# Fitting an antibody to the helical face of Rap1a

The surface our binder covers is mostly helical, with one short loop. It offers tyrosine rings and a methionine to lean against, along with amides and acidic side chains that can make polar bonds. It belongs to a Rap1a immunity protein domain-containing protein from Hyphomicrobiales.

Here is the target: MTRARKLKISSILAGSLVFAIDSTAFADQQFDADKVMKEMDEVQRYTYLAGVIEGLAVARYMKDGKQSAGMNCIYDWFYDDKSTVDTIYAAFRKYGTYPPGSVVDVLAKQKCGE

And here is our starting antibody Fv: VH: QVQLTESGPGLVAPSQSLSITCTVSGFSVGFHQAHWVRQPPGKGLEWLVVIYGELLKEYNSALKSRLSISKDNSKSQVFLKMNSLQTDDTAMYYCARLSSKNYWGQGTTLTVSS VL: DIELTQSPATLSVTPGDSVSLSCRASQSVGNELHWYQQKSHESPRLLIKYASQRVSGIPSRFSGSGSGTDFTLSINSVETEDFGMYFCQQSLRAPYTFGGGTKLEIK

Predicted complex (target, then binder):
């Protein structure tokens, strides 16, 4: 994937200005929930979500001092509730400019707590 | 709908290694959990090992040095390996899912004998 | 490791009796305690999950209670198909240990 078109200017590298000017260019190149929905097929999206769930579940397990309840809630939410994938896809459509991992993290925390 | 089927060598000589396979249908082993549990004849259940998701593994403390668990998502299989077999490893070996939806295979018998 | 001690080791009863089986954990497991039944030549069958939640399809004569370290499986009016082994298991943290079992047998 090519970088965004070059920004002119440069003296615009003052932090706030660089941040503001680059936002649109980075949005075109940033991986977000809308790219998951538009650029992946069904198999790719599911595999991507399974990876996110693996990371969230393992992180929760370690955070909980290797107690499995929170981790199992996250795994059971994703794998055993057939509505979960559609819930995630709906959230990706609604929050399309957000990082998809953050969207899934919020949904998992709503289901399984902190 | 969910089925777990163990297969193994049946009879093994002491000091050799066990390799047994759990074939899973109705869910992906890469997206869930799989446990191994054994039961010596006439005795209780002994939990051996689990794999969660792709790489998270936990072991029976007394047997950890002799146990390994792995999986092959393309075949829907989970593998148990145990080294340095002795006669007191003679048991029925089960694969199982032990979360809120609970499933057990029918078991496969291992006899360790000269 | 969390040890689970089941008592009694054997419980001899007449059909129609009501019984209680005990499982004690060496440290608190909260509600992460589950009860299994195992009949001869069968795989274990989950009866009660999370201390007190009866699994779908399990007869209402089975109930579980307790939290922390002390847990009880109760069978109200034992039927002939209830004879067999009963195991508790904790799922709080690995190793996910089982109790030694209680054999329920006909008197």
């Amino acid at each position: 994937m090519t970088r965004a078109r070059k920004l002119k200017i440069s003296s615009i590298l003052a932090g706030s200005l660089v941040f503001a000017i680059d936002s649109t260019a980075f949005a075109d190149q940033q991986f977000d929930a809308d790219k998951v929905m538009k650029e992946m097929d069904e198999v790719q999206r599911y595999t991507y979500l399974a990876g996110v769930i693996e990371g969230l579940a393992v992180a929760r397990y370690m955070k909980d001092g290797k107690q499995s309840a929170g981790m199992n809630c996250i795994y059971d939410w994703f794998y055993d509730d057939k509505s979960t994938v559609d819930t995630i896809y709906a959230a990706f459509r609604k929050y399309g400019t957000y990082p998809p991992g953050s969207v899934v993290d919020v949904l998992a925390k709503q289901k399984c707590g902190e | 709908q969910v089925q777990l089927t163990e297969s193994g060598p049946g009879l093994v000589a002491p000091s050799q290694s066990l390799s047994i396979t759990c074939t899973v249908s109705g869910f992906s082993v890469g997206f869930h959990q799989a446990h191994w549990v054994r039961q010596p004849p006439g005795k209780g259940l002994e939990w051996l090992v689990v794999i969660y998701g792709e790489l998270l593994k936990e072991y029976n403390s007394a047997l950890k040095s002799r146990l390994s668990i792995s999986k092959d998502n393309s075949k829907s299989q989970v593998f148990l390996k145990m080294n340095s077999l002795q006669t007191d490893d003679t048991a029925m070996y089960y694969c199982a899912r032990l979360s809120s939806k609970n499933y057990w295979g029918q078991g496969t018998t291992l006899t360790v004998s000269s | 490791d969390i040890e689970l001690t089941q008592s009694p080791a054997t419980l001899s009863v007449t059909p129609g009796d009501s019984v209680s089986l005990s499982c004690r954990a060496s440290q608190s497991v909260g509600n992460e305690l589950h009860w299994y039944q195992q009949k001869s030549h069968e795989s274990p069958r989950l009866l009660i999950k999370y201390a007190s939640q009866r699994v779908s399809g399990i007869p209402s004569r089975f109930s579980g209670s307790g939290s922390g370290t002390d847990f009880t499986l109760s069978i109200n009016s034992v039927e002939t198909e209830d004879f067999g082994m009963y195991f508790c298991q904790q799922s709080l943290r690995a190793p996910y240990t089982f109790g030694g079992g209680t054999k329920l047998e006909i008197k």

Binder residues carry H: or L: for the heavy or light chain, numbered sequentially along each; target residues have no prefix. Every structure and binding outcome here comes from prediction, not measurement. Each step makes substitutions in the best design so far, the incumbent, and is compared with it.

## The heavy-chain loops

Let's begin with H:S100T, where predicted binding stays about where it was. In CDR-H3, H:Ser100 hydrogen-bonds to Asp76. Threonine keeps the hydroxyl but only grazes that aspartate, and light-chain contacts with Gln67 and Ser68 slip too. These losses have no evident cost, but nothing is gained, so we keep serine.

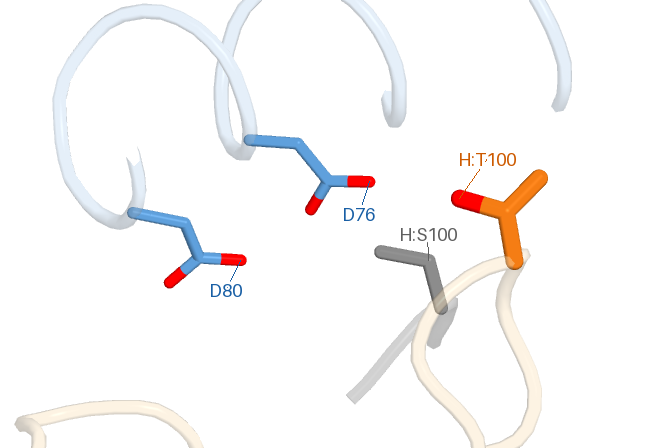
H:S100T near Asp76 and Asp80, with the old side chain gray, the new one orange and target residues blue. Here and below, any dashes link polar atoms that lie close in one sampled model; only those that persist from model to model count as bonds in the text.

Carrying H:G30K, the binder forms a weaker predicted interaction than the incumbent. Neither residue holds a steady target contact from this CDR-H1 position, so the effect is probably indirect, perhaps through loop shape. New hydrogen bonds appear elsewhere, but H:Arg97 loses its salt bridge to Asp76. Glycine stays.

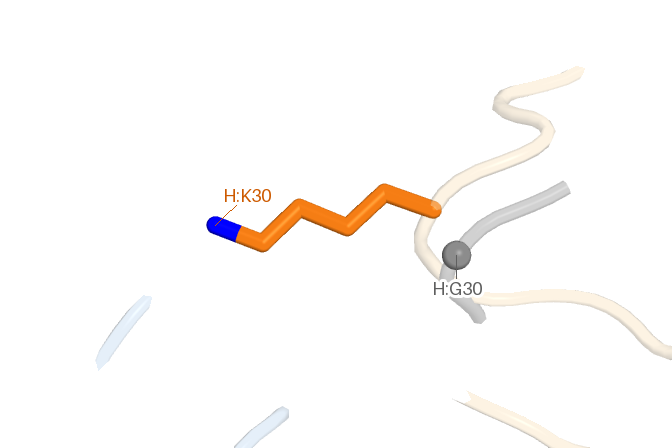
H:G30K, with no target residue close enough to be drawn.

There is reason to expect that H:G53W makes binding far weaker. H:Gly53, in CDR-H2, just brushes Glu54 and Tyr75. With tryptophan, the binder cannot be placed reliably on the target. I would infer that there is too little room for a large ring, and we set it aside.

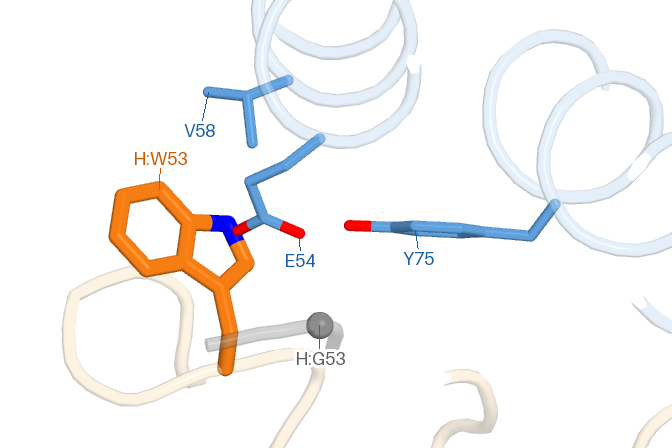
H:G53W laid onto the earlier pose, beside Glu54, Val58 and Tyr75.

If H:G53L/H:L55F/H:L56S is made, binding is likely to be much poorer. Again no trustworthy pose emerges. We have enlarged the same glycine, put a ring where H:Leu55 skimmed Glu54, and removed H:Leu56, which nestled against Val58, Tyr61 and Met71. Serine seems ill-suited to that greasy patch, but we cannot apportion blame. None is kept.

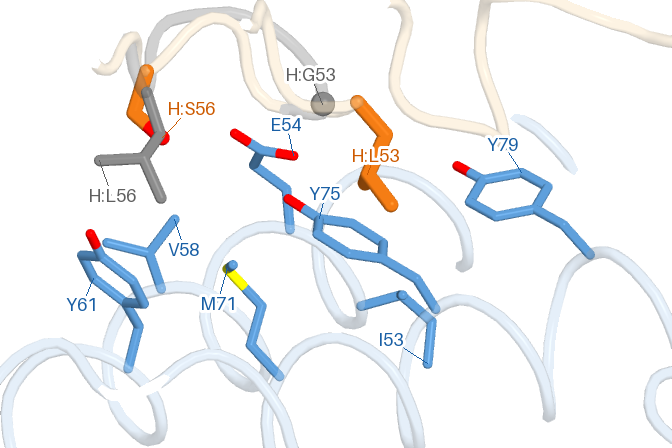
H:L56S and H:G53L laid onto the earlier pose, near Glu54, Val58, Tyr61, Met71 and Tyr75.

So, H:F31V/H:G53M/H:S99K versus the incumbent: the variant is predicted to bind more weakly. H:Val31, like the phenylalanine before it, has no steady partner, and H:Met53 finds none either. H:Lys99 rests against Asn72, where serine lightly touched Asp76. The pose shifts, gaining a salt bridge from H:Glu58 to Lys66 but loosening CDR-H2's hold on Glu54 and Met71. The incumbent stands.

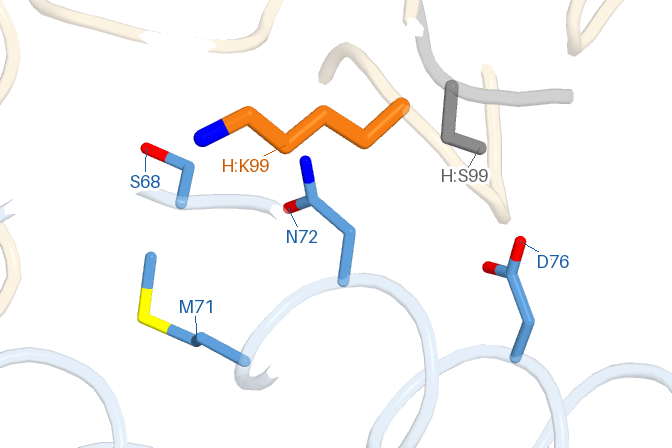
H:S99K with Ser68, Met71, Asn72 and Asp76.

## CDR-H1 and CDR-L3

The H:Q33H/L:R93Q/L:Y96L variant is predicted to leave the binder less able to bind. H:His33 hydrogen-bonds to Asp76, where glutamine only brushed Asn72, but H:Ser100 loses its own bond to that aspartate. In CDR-L3, L:Gln93 gives up arginine's snug contact with Gln67, and L:Leu96 loses tyrosine's light touch on Tyr61 and Ser68. Those losses may outweigh the new bond, and we drop all three.

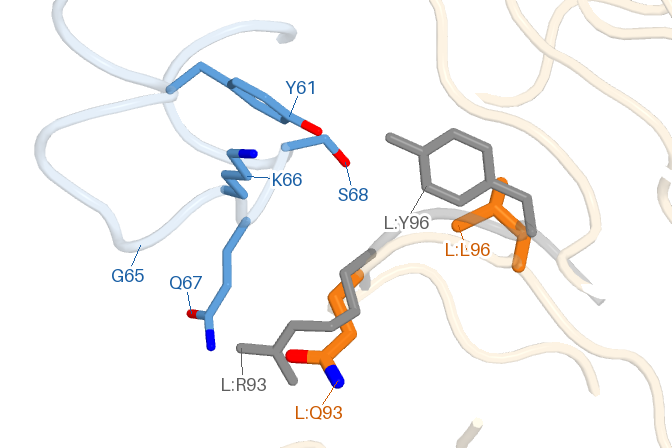
L:R93Q and L:Y96L near Tyr61, Lys66, Gln67 and Ser68.

Now, when it comes to H:V29H, predicted binding gets better. Valine had no steady contact. Histidine lies against Tyr46 and hydrogen-bonds to it through the binder's backbone. A flat ring suits a tyrosine neighbour, and extending the footprint plausibly outweighs the contact L:Arg93 loses with Gln67. This becomes the incumbent.

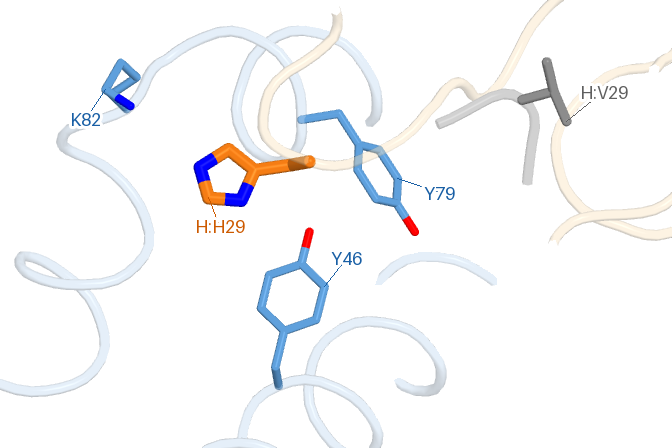
H:V29H, with the old binder laid onto the new pose, near Tyr46, Tyr79 and Lys82.

With L:A94F, the modelled interaction is stronger than the incumbent's. Alanine made no lasting contact, whereas phenylalanine settles against Tyr61 and Ser68, presumably covering surface a methyl group cannot reach. The heavy chain adjusts too: H:Tyr52 engages Asn72 and Tyr75, while H:His32 and H:Gln33 lose hydrogen bonds. We carry the phenylalanine forward.

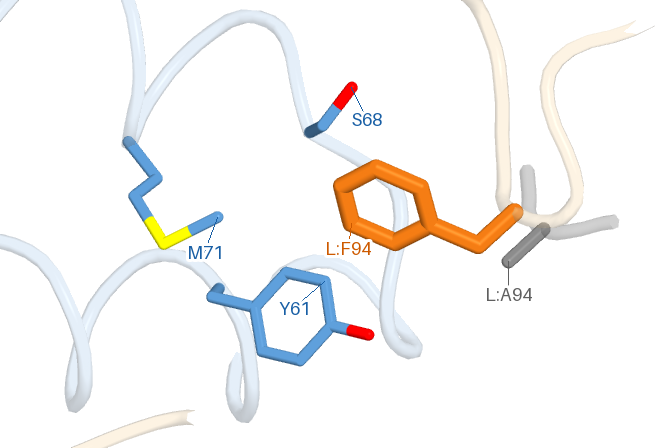
L:A94F with Tyr61, Ser68 and Met71.

We have reason to expect that L:F94Q makes binding far weaker. Glutamine hydrogen-bonds to Tyr61, but the ring's packing is gone, along with H:Tyr52's new contacts. Taken with alanine, this suggests that the site rewards a broad nonpolar face more than a polar bond. Phenylalanine stays.

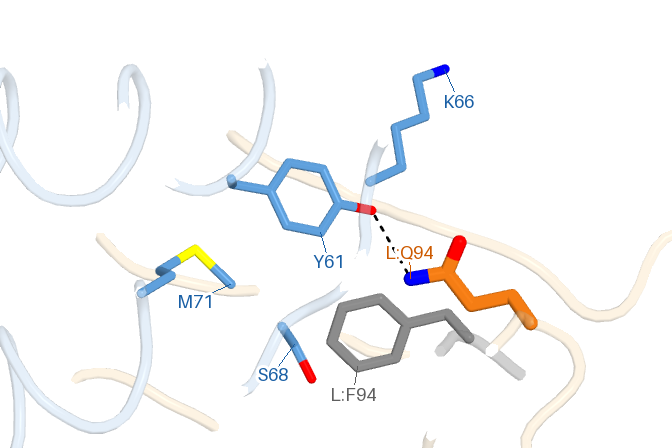
L:F94Q with Tyr61, Lys66, Ser68 and Met71.

## Along the helix from Asn72 to Asp80

If we make H:H32P/H:E54G/H:Y103W, binding is likely to be better. Proline preserves histidine's packing against Tyr75 and Tyr79. With glycine, the backbone hydrogen bond from H:54 moves from the target's Glu54 to Tyr75, and a negative charge leaves an acidic neighbourhood. H:Trp103 just reaches Asp80, where tyrosine had no steady contact. H:Phe27 and H:His29 also close onto Tyr79. No substitution can take sole credit, and all three enter the incumbent.

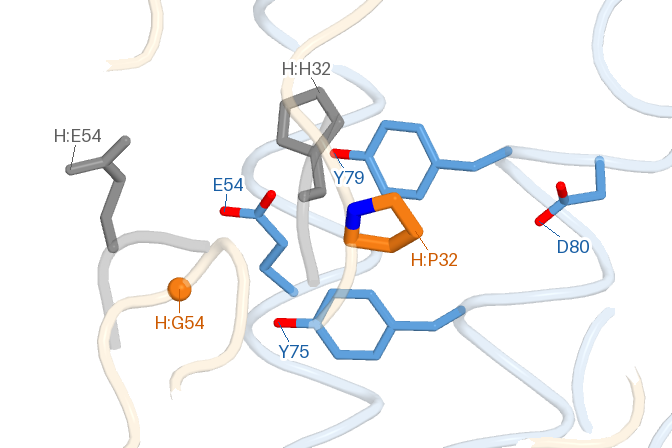
H:H32P and H:E54G with Glu54, Tyr75, Tyr79 and Asp80.

So, H:K101M versus the incumbent: they are predicted to bind about the same. Methionine lies against Asp80 as lysine did and adds a backbone hydrogen bond, so the positive charge seems dispensable. Gains in CDR-H2 and CDR-H3 come with CDR-H1 losses at Tyr46 and Tyr79. We retain lysine.

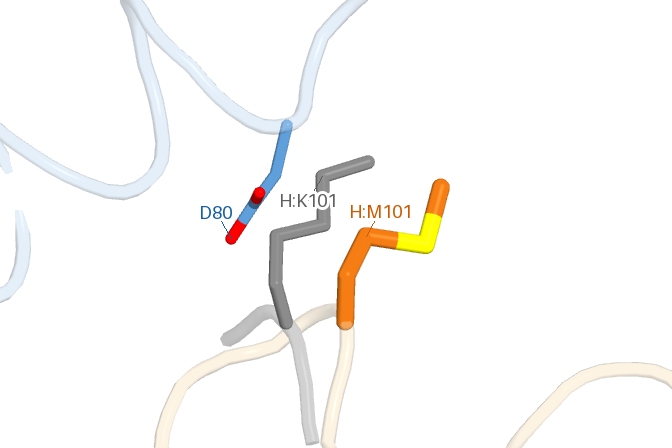
H:K101M beside Asp80, with the old binder laid onto the new pose.

H:S99N is expected to leave the binder less able to bind. By now H:Ser99 sits against Asn72 and hydrogen-bonds to Asp76. Asparagine keeps only a faint touch on Asn72, and contacts from H:His29 and H:Gln33 fall away. A compact hydroxyl probably fits here better than a longer side chain, so serine remains.

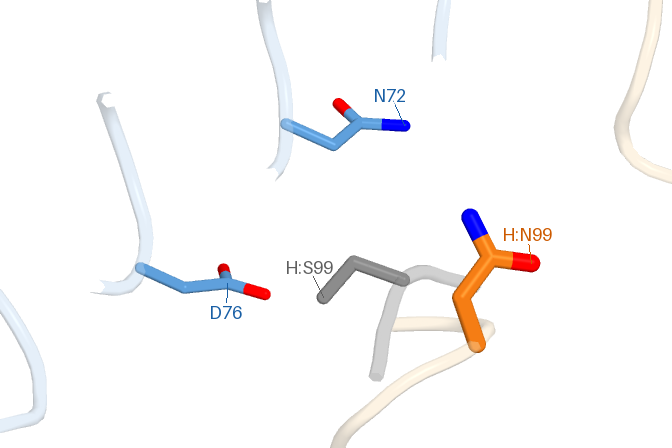
H:S99N with Asn72 and Asp76.

## The loop at Gln67 and the helix beside it

When it comes to L:L92N, predicted binding is essentially unchanged. Leucine leans on Gln67; with asparagine, the main chain instead hydrogen-bonds to the backbone of Ser68. That looks like an even exchange, and we keep leucine.

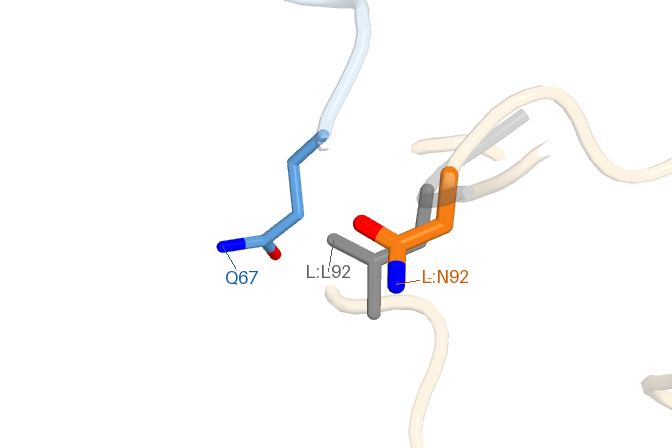
L:L92N beside Gln67.

Carrying H:G54R/H:S99K/L:L92F, the binder forms a far weaker predicted interaction. H:Arg54 only skims Glu54, despite their opposite charges, and glycine's bond to Tyr75 is lost. H:Lys99 forfeits serine's bond to Asp76, and CDR-H1 loosens from Tyr46 and Tyr79. L:Phe92 keeps the Gln67 contact and adds a backbone bond to Ser68, so I suspect the heavy-chain changes, without proof. None goes forward.

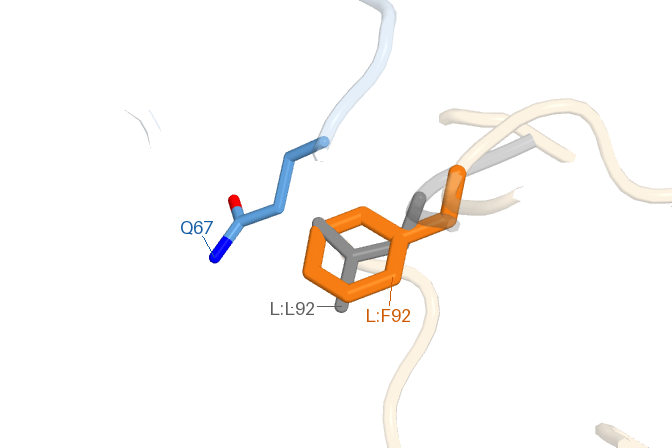
L:L92F beside Gln67.

There is reason to expect that H:Y52F/H:K101F/L:R93L makes binding neither stronger nor weaker. H:Phe52 keeps Met71 but loses tyrosine's contact with Tyr75 and hydrogen bond to Asn72. H:Phe101 lets go of Asp80. L:Leu93 lies against Gln67, but without arginine's bond to the Gly65 backbone. The pose shifts, and new contacts, including H:Leu56 against Met62, may compensate. The incumbent stays.

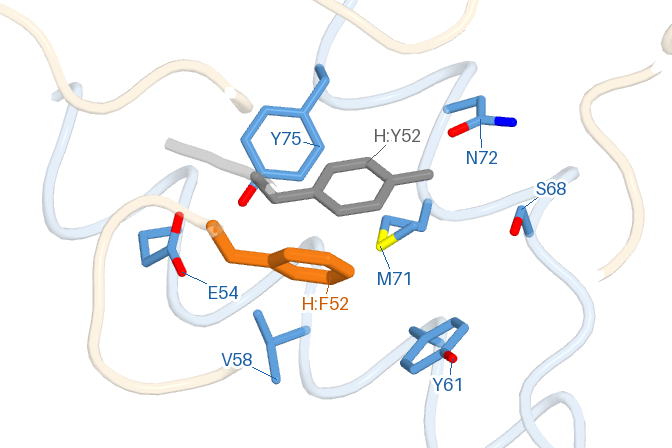
H:Y52F with Tyr61, Met71, Asn72 and Tyr75.

If H:Y52I/L:E32L/L:L92S is made, binding is likely to be much poorer. H:Ile52 still meets Met71 and Tyr75 but cannot bond to Asn72, and H:Gln33 and H:Ser99 lose that asparagine too. In CDR-L1, L:Leu32 presses against Ala69, which glutamate only grazed. L:Ser92 trades Gln67 for backbone bonding to Ser68. Losing the hold on Asn72 may matter, but the contacts do not fully explain so large a drop. We keep none of these.

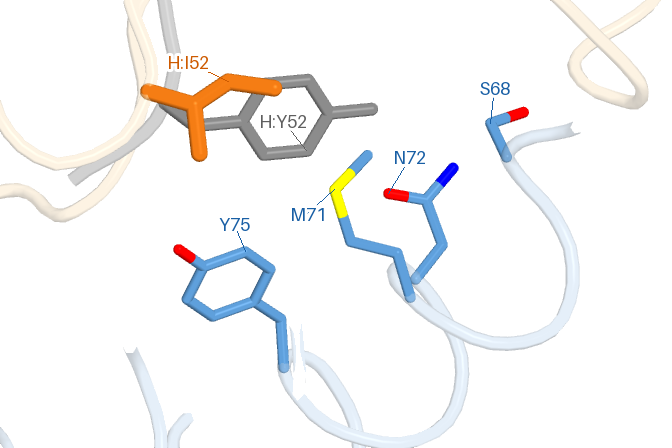
H:Y52I with Ser68, Met71, Asn72 and Tyr75.

## What this surface asks of a binder

The best design overall carries H:V29H/H:H32P/H:E54G/H:Y103W/L:A94F. It is predicted to bind far better than the start, with a confidently modelled interface.

Its sequence is: VH: QVQLTESGPGLVAPSQSLSITCTVSGFSHGFPQAHWVRQPPGKGLEWLVVIYGGLLKEYNSALKSRLSISKDNSKSQVFLKMNSLQTDDTAMYYCARLSSKNWWGQGTTLTVSS VL: DIELTQSPATLSVTPGDSVSLSCRASQSVGNELHWYQQKSHESPRLLIKYASQRVSGIPSRFSGSGSGTDFTLSINSVETEDFGMYFCQQSLRFPYTFGGGTKLEIK

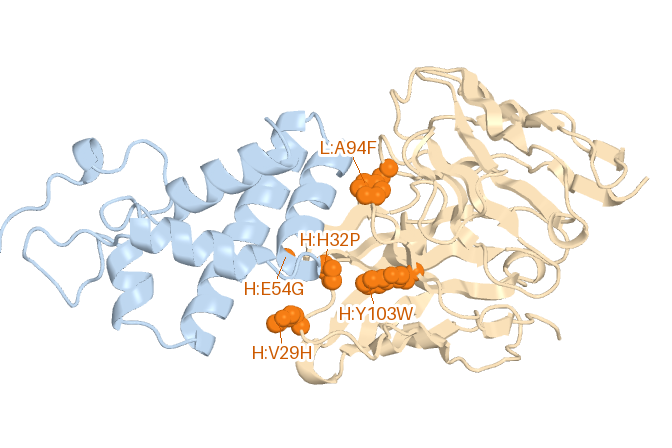
The final complex, with the target pale blue, the binder pale orange and side chains that differ from the start as orange spheres.

The predictions favor rings against the target's tyrosines. The clearest cases are histidine at H:29 against Tyr46 and phenylalanine at L:94 against Tyr61. H:Phe27 and H:Pro32 help cover Tyr79, while H:Tyr52 and the nonpolar H:Leu56 cover Met71 and its neighbours Tyr75 and Tyr61.

Polar partners complete the modelled interface. H:Arg97 forms salt bridges with Asp76 and Asp80, H:Glu58 hydrogen-bonds to Tyr61, and H:Gln33, H:Tyr52 and L:Tyr96 bond to Asn72, though none of these was varied alone. The predictions also favor small residues at close quarters: serine at H:99, glycine at H:30 and H:53 and, on evidence from combined substitutions only, glycine at H:54. There is some latitude at H:100, H:101 and L:92.

What they argue against is bulk at H:53, a longer side chain at H:99, and exchanging the ring at L:94 for a polar amide, even one that makes a hydrogen bond.